# Minibinder variants against a CheW-like domain

The target is a CheW-like domain-containing protein from Nitrosomonadales.

Target sequence: MNTQHNAVLFEFTSGRHAAIGLHEVAELVMSPRLVNVPLAPDYCHSLCIWQDRAIPFVELAPLIGQRSLEKVSLALVVTYFARSNGEQRWGALGLSTYFRMMSVGDDTACLLPQDSPAWPSIAHSCFQLLDENVPILNLDALFEQRL

Starting binder sequence: MTPKERYLRAARENPEIFRRDFIQIAQEIAPILAGRFDLREAADDPELFDKFEDAVFELLAEALIEYGRQ

Co-folded model of the target and the binder:
Amino acid sequence: MNTQHNAVLFEFTSGRHAAIGLHEVAELVMSPRLVNVPLAPDYCHSLCIWQDRAIPFVELAPLIGQRSLEKVSLALVVTYFARSNGEQRWGALGLSTYFRMMSVGDDTACLLPQDSPAWPSIAHSCFQLLDENVPILNLDALFEQRL
Amino acid sequence: MTPKERYLRAARENPEIFRRDFIQIAQEIAPILAGRFDLREAADDPELFDKFEDAVFELLAEALIEYGRQ
Repeated sequence: MNTQHNAVLFEFTSGRHAAIGLHEVAELVMSPRLVNVPLAPDYCHSLCIWQDRAIPFVELAPLIGQRSLEKVSLALVVTYFARSNGEQRWGALGLSTYFRMMSVGDDTACLLPQDSPAWPSIAHSCFQLLDENVPILNLDALFEQRL
Repeated sequence: MTPKERYLRAARENPEIFRRDFIQIAQEIAPILAGRFDLREAADDPELFDKFEDAVFELLAEALIEYGRQ
């Protein structure tokens, strides 16, 4: 039996996709409320106000050497458990368009994209969708590690 | 000096720490902000939002200075 995993596929910049587990999704937020932080890194230039939380807002494109979105109209609020202390944490990912759910089989596993050396530090696996190698993010690495 | 000006000074004096540690610092100040503000109310009230932004910059500045001492 081929093992299937529930994933959420999202576009973080035009034509480029990444994925997380369905259990890591907290909420899709339209027109997220951001506090811009001057001099912050280009991949995490703002804090996102979500419910009663101020959470880091991350764009994947700058992490892999591509330009930030010109206007952020969508954020995916995600949740994970920090390896350092087991606490539940939240973060926000900038999206270029809506996400979709899909089932990912182990038989689609592939190498991480070769367009950036950053992928191994923020993704734990990858699957092929059509002609794209889609990284599956390691949210603890992305939001808890020094980048 | 305003909170934002204090933050900018701290960020310029500690650029490697800030670039390296910003997400961790953001995660550390988040519960403090949540304890001080009703963030839904602050998001909708310009006066409260200004106070919230000031607190963000003060906490970022304090964290940058503390990281710089280590």

All structures and binding outcomes here are computed predictions, with no experiment behind them.

## Binder helices 2 and 3 and their surroundings

What do Ile29→Glu and Asp38→Glu mean for binding? Predicted binding is greatly reduced, so the starting design remains the current lead. Neither binder position touches the target steadily, before or after. Binder Leu39 loses target Ala54 while binder Glu53 gains target Val35, shifts that hardly explain so large a drop.

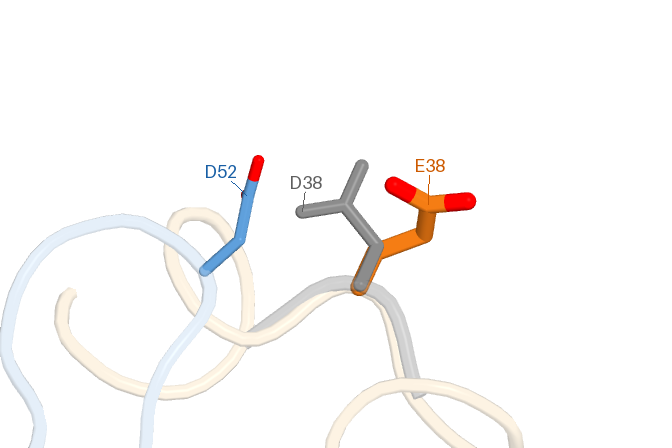
Asp38→Glu near target Asp52, with the old side chain gray, the new one orange and target residues blue. Each close-up shows one of several predicted models, with close polar atoms joined by dashes; some don't hold up in repeat predictions, and the text doesn't count them.

Do Ala11→Leu, Ile23→Leu and Leu33→Val undermine the current lead? Yes, they are predicted to undermine it severely. Binder positions 11 and 33 keep their contacts, but Leu23 loses target Val58, and binder Leu8 and Phe18 lose some packing. Leucine's different branching may fit this hydrophobic patch less well, though no substitution is tested alone.

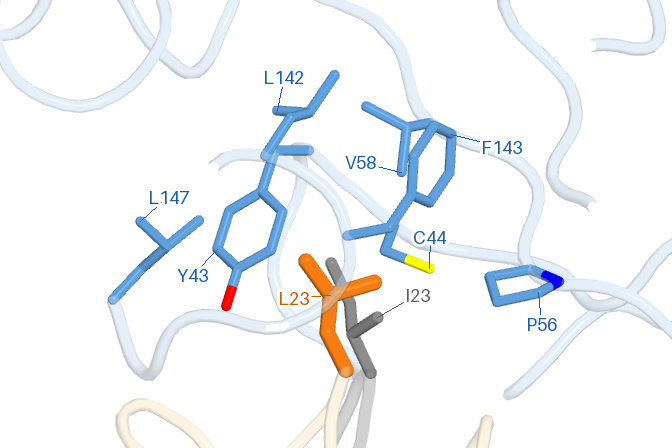
Ile23→Leu among target Tyr43, Cys44, Pro56, Val58 and Phe143.

Would Arg19→Val, Leu39→Trp and Phe57→His hurt how the binder sticks? Yes, they are predicted to hurt badly. The original residues touch target Tyr43, Asp52 through Ala54, and Val37 and Pro38, respectively. The variant cannot be placed reliably on the target, so crowding by the bulky tryptophan is only a guess.

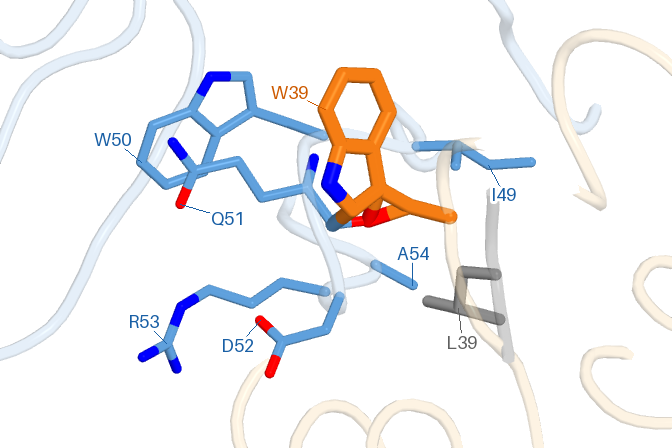
Leu39→Trp beside target Asp52, Arg53 and Ala54.

Do Lys4→Arg and Leu39→Tyr compromise binding? Yes, modelled binding is heavily compromised. Binder Arg4 only grazes target Pro38, where lysine rests firmly. Binder Tyr39 trades target Arg53 and Ala54 for Ile49 and Gln51, suggesting that a ring cannot settle where leucine does.

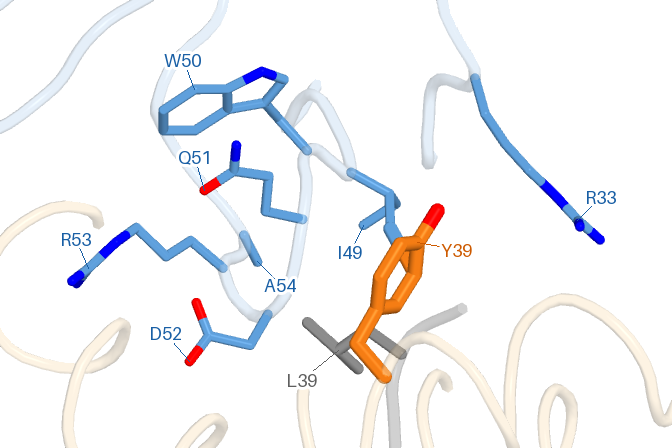
Leu39→Tyr with target Ile49 and Gln51 through Ala54.

Do Ile29→Glu and Phe52→Tyr make the association less stable? Yes, it is expected to be far less stable. Binder Phe52 lies against target Ile49 and Ala54, a nonpolar setting that may not suit a hydroxyl. No dependable complex emerges to check this, and Glu29, shared with the first variant, is also a suspect.

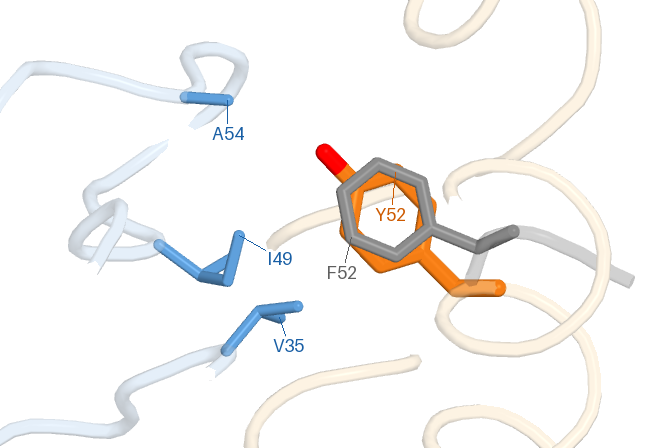
Phe52→Tyr near target Val35, Ile49 and Ala54.

How do Leu39→Phe and Arg40→Met affect binding? Computed binding falls sharply. Binder Phe39, like tyrosine, leaves target Ala54 and reaches Ile49 and Gln51, while binder Met40 drops arginine's contact with target Gln51. Binder Phe49 also loses target Val35 and Ile49, so the new ring may disturb neighbouring packing.

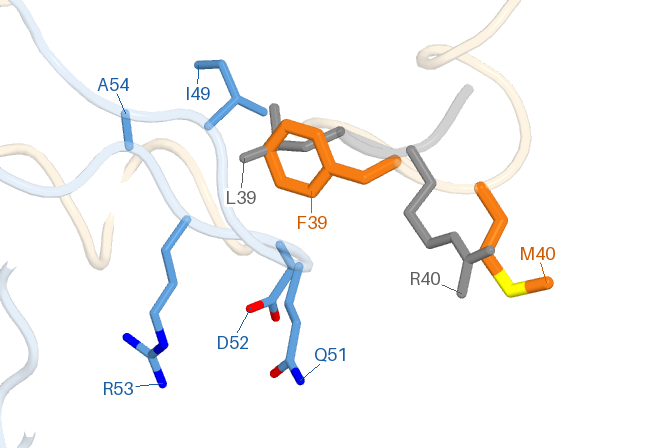
Leu39→Phe and Arg40→Met with target Ile49 and Gln51 through Ala54.

## The surface around target Val35 through Cys44

Do Leu8→Trp and Phe49→Ser undercut what the current lead does well? Yes, predicted binding weakens. Binder Trp8 keeps target Leu39 but loses Pro38. Binder Ser49 holds none of phenylalanine's contacts with target Arg33, Val35 and Ile49, probably because it is too small and polar to cover them.

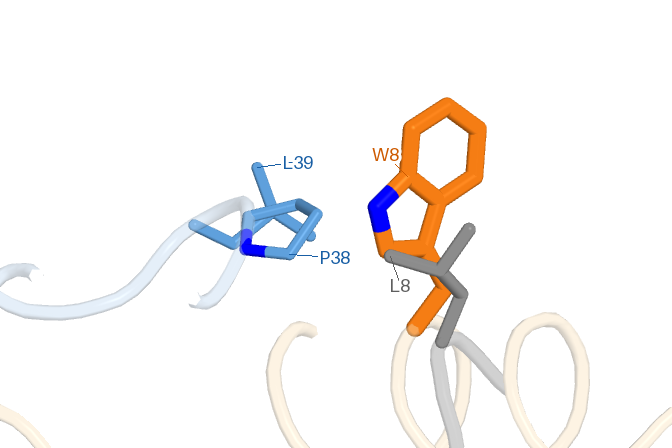
Leu8→Trp beside target Pro38 and Leu39.

Would Lys4→Tyr and Ile23→Tyr hurt the binder's grip? Yes, they are predicted to hurt. Binder Tyr4 still meets target Pro38, but binder Tyr23 gives up target Tyr43, Cys44 and Val58 while gaining Glu144. Hydrogen bonds to target Tyr43 and Tyr80 also vanish, hinting that the larger side chain shifts helix 2.

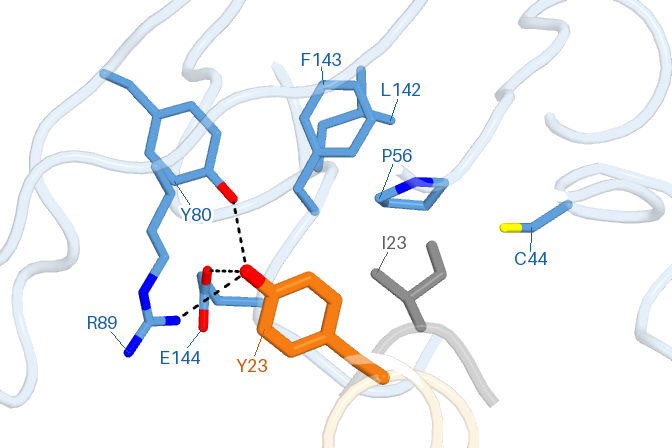
Ile23→Tyr among target Cys44, Pro56, Phe143 and Glu144.

Is binding compromised by Phe22→Ile, Asp38→Phe and Phe57→His? Yes, severely so in the prediction. Binder Phe22 covers target Val37, Ala40, Pro41 and Cys44, whereas isoleucine merely brushes Val37. Binder His57 exchanges packing against target Val37 and Pro38 for a hydrogen bond to the Asn36 backbone, and binder position 38 stays unengaged. Losing two hydrophobic surfaces at once may be the cost.

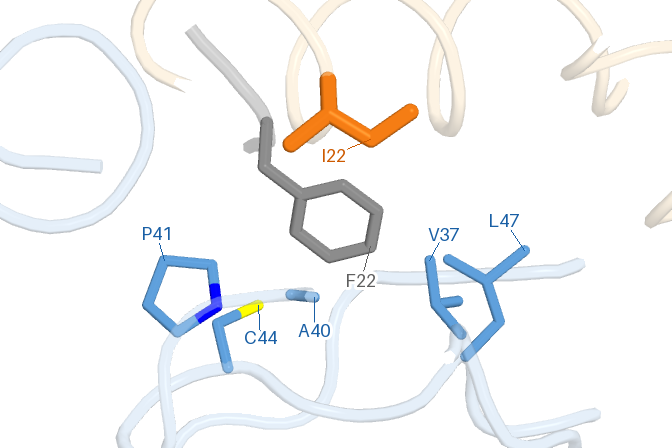
Phe22→Ile with target Val37, Ala40, Pro41 and Cys44.

Do Arg19→Gln and Pro46→Glu destabilise the association? No, it is predicted to become far more stable, and this variant becomes the current lead. Binder position 19 loses its backbone hydrogen bond to target Tyr43, but glutamine bonds to the backbone of target Leu39 and rests on Pro41. Binder Glu46 forms a salt bridge with target Arg33, where proline has no steady contact, and binder Ala43 settles against target Arg33 and Ile49. Either substitution, or both, could supply the gain.

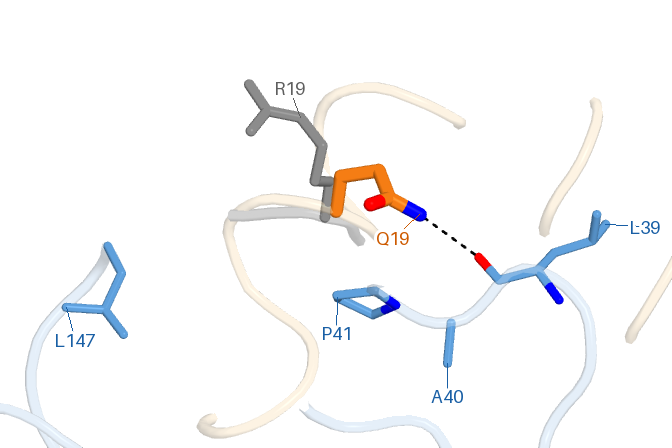
Arg19→Gln beside target Leu39, Ala40 and Pro41.

What is the binding consequence of Phe18→Tyr and Ala30→Ser? Predicted binding is reduced. Binder Tyr18 keeps target Leu39 and Ala40 and adds Pro41, while binder Ser30 replaces packing against target Ala54 with a hydrogen bond to its backbone. Both bring hydroxyls to nonpolar surfaces, where shedding water may cost more than the new contacts return.

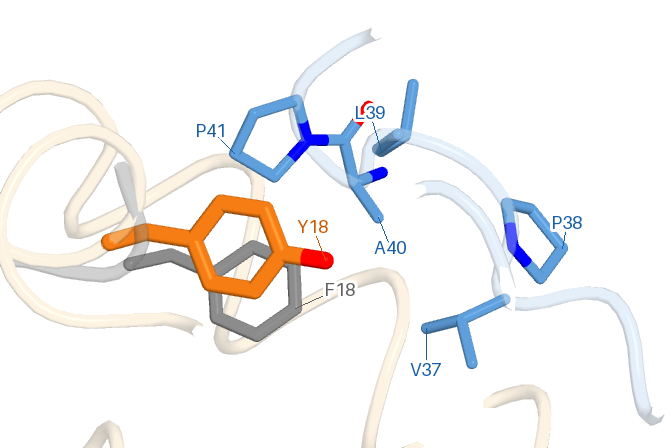
Phe18→Tyr along target Val37 through Pro41.

Do Phe18→Leu and Asp21→Asn undermine the current lead? No, they build on its predicted binding, and both are carried forward. Binder Leu18 still covers target Leu39 and Ala40. Binder Asn21 loses the salt bridge to target Arg146, but binder Arg20 also parts from that like charge. Reduced repulsion or a better leucine fit might explain the improvement.

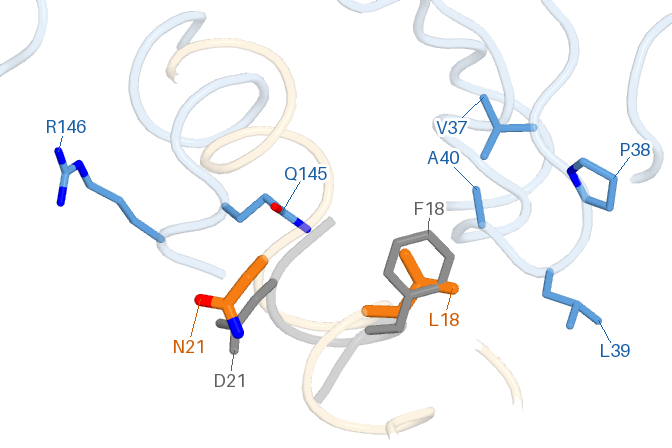
Phe18→Leu and Asp21→Asn with target Leu39, Ala40 and Arg146.

## The regions around target Arg33 and Arg146

Would Glu46→Asn, Phe49→Tyr and Phe57→Ile hurt how the binder sticks? No, little effect is predicted, and the current lead stays. Binder Tyr49 retains target Arg33, Val35 and Ile49. Binder Asn46 loses the salt bridge, and Ile57 only skims target Pro38 where phenylalanine covers Val35, Val37 and Pro38. A new salt bridge from binder Glu16 to target Arg146 may compensate.

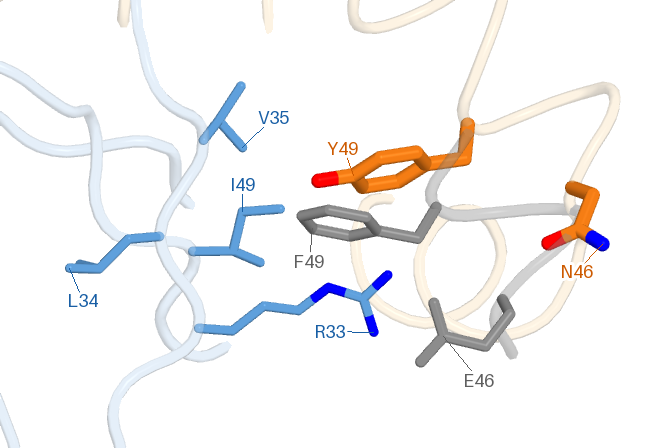
Phe49→Tyr and Glu46→Asn near target Arg33, Val35 and Ile49.

Do Asn21→Arg and Phe49→Tyr compromise binding? Yes, computed binding suffers. Binder position 21 still has no steady partner, and this time Tyr49 loses target Val35. Because the previous variant tolerates that tyrosine, the arginine or the combination may be responsible.

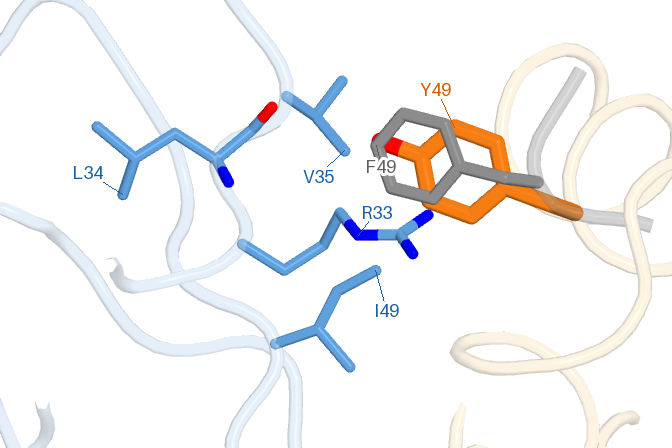
Phe49→Tyr beside target Arg33, Val35 and Ile49.

Do Arg40→Ser and Phe49→Glu make the association less stable? Yes, modelled stability declines. Binder Ser40 loses target Gln51, and binder Glu49 swaps packing across target Arg33, Val35 and Ile49 for a salt bridge to Arg33. A charge pair seems a poor replacement for the ring's broad coverage.

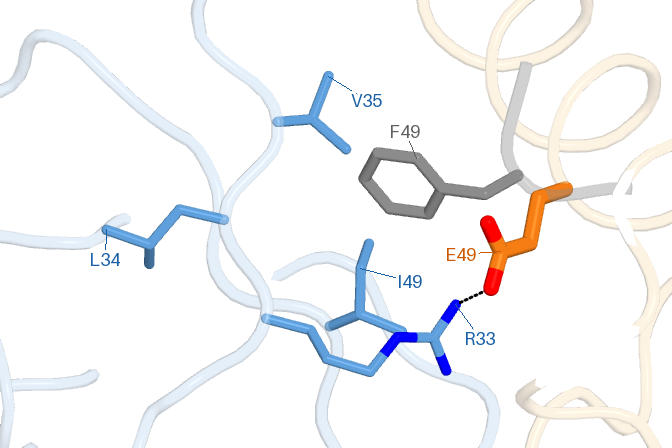
Phe49→Glu with target Arg33, Val35 and Ile49.

What do Phe22→Ala, Arg40→Glu and Glu46→Val do to binding? Predicted binding is essentially unaltered, and none is kept. Binder Ala22 loses target Val37 and Ala40, but retains Pro41 and Cys44 and adds Tyr43. Binder Glu40 only grazes target Gln51, and binder Val46 cannot form the salt bridge. The contacts do not explain why these losses are tolerated.

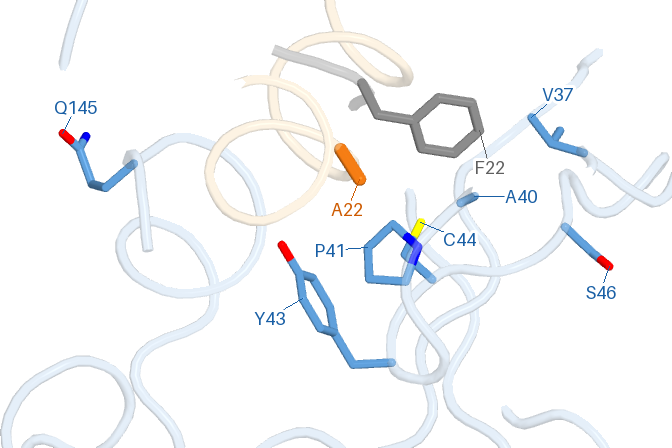
Phe22→Ala among target Val37, Ala40, Pro41, Tyr43 and Cys44.

Do Ala43→Lys and Asp44→Glu undercut the current lead? No, the variant keeps pace in the prediction without replacing it. Binder Lys43 preserves alanine's backbone hydrogen bond to target Arg33 and its contact with Ile49, adding packing against Arg33. A backbone bond needs no particular side chain, which may explain the tolerance. Binder position 44 remains unengaged.

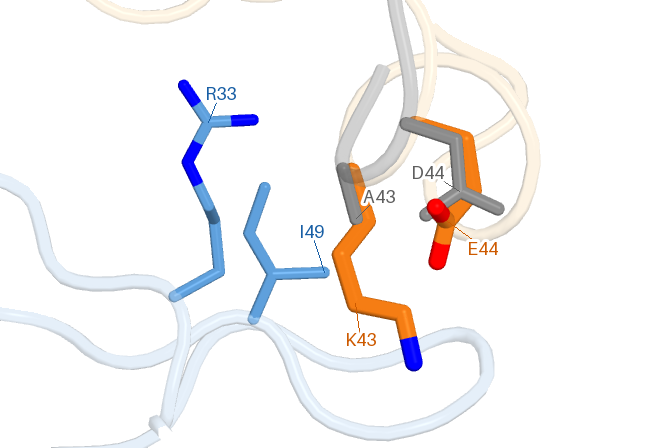
Ala43→Lys and Asp44→Glu near target Arg33 and Ile49.

Would Asn21→Asp, Gln27→Tyr and Asp44→Val hurt the binder's grip? No, they are expected to help, and all are kept. Binder Tyr27 retains glutamine's hydrogen bond to target Tyr80, trades the one to Glu144 for the Trp90 backbone, and lies against Pro56 and Arg89. A ring with a hydroxyl plausibly suits this mixed surface, though the credit cannot be separated. Binder Asp21 regains its salt bridge to target Arg146, which is again close to binder Arg20, and binder Val44 just brushes target Arg33.

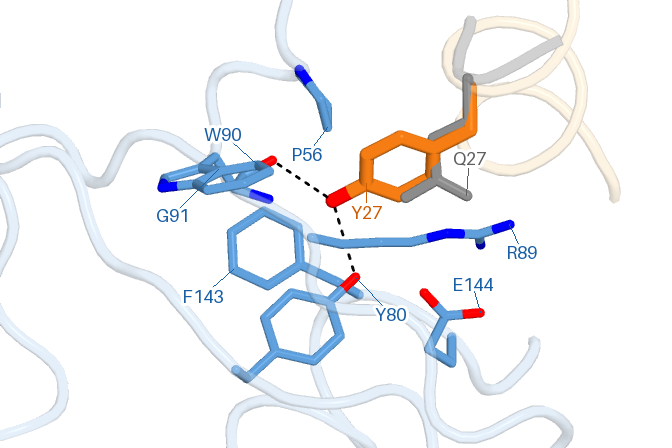
Gln27→Tyr among target Pro56, Tyr80, Arg89, Trp90 and Glu144.

## The whole interface

This last variant is the best overall, with far better predicted binding than the start and a confidently modelled interface. It carries Phe18→Leu, Arg19→Gln, Gln27→Tyr, Asp44→Val and Pro46→Glu, with position 21 back at aspartate.

Final binder sequence: MTPKERYLRAARENPEILQRDFIQIAYEIAPILAGRFDLREAAVDEELFDKFEDAVFELLAEALIEYGRQ

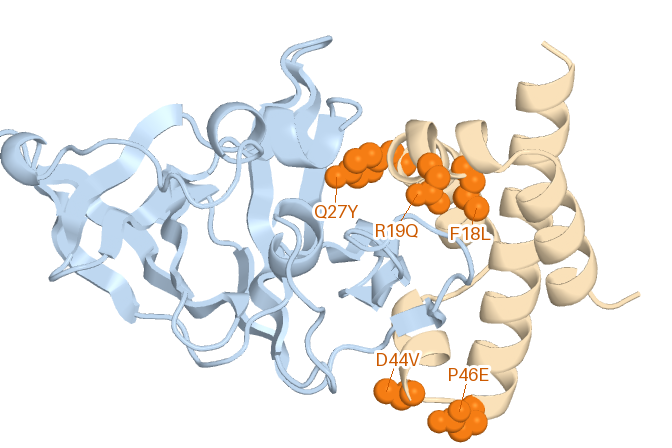
The final complex, with the target pale blue, the binder pale orange and side chains that differ from the start as orange spheres.

The predictions favor hydrophobic side chains of well-matched size. Binder Leu18 covers target Leu39 and Ala40, binder Ile23 sits by target Pro56 and Phe143, binder Leu39 meets target Asp52 and Arg53, and binder Phe49 spans target Arg33, Val35 and Ile49. Binder Phe22 and Phe57 add packing around target Val37, although each shrinks in one variant without a net penalty.

Among polar contacts, they favor binder Gln19 at the target Leu39 backbone and binder Tyr27 beside target Tyr80 and Trp90. Binder Asp21 and Glu46 pair with target arginines, but neither salt bridge appears essential.

They disfavor variants with aromatic residues at binder position 39, leucine or tyrosine at 23, serine or glutamate at 49, glutamate at 29, or histidine at 57. Every variant combines substitutions, so each of these preferences remains an inference.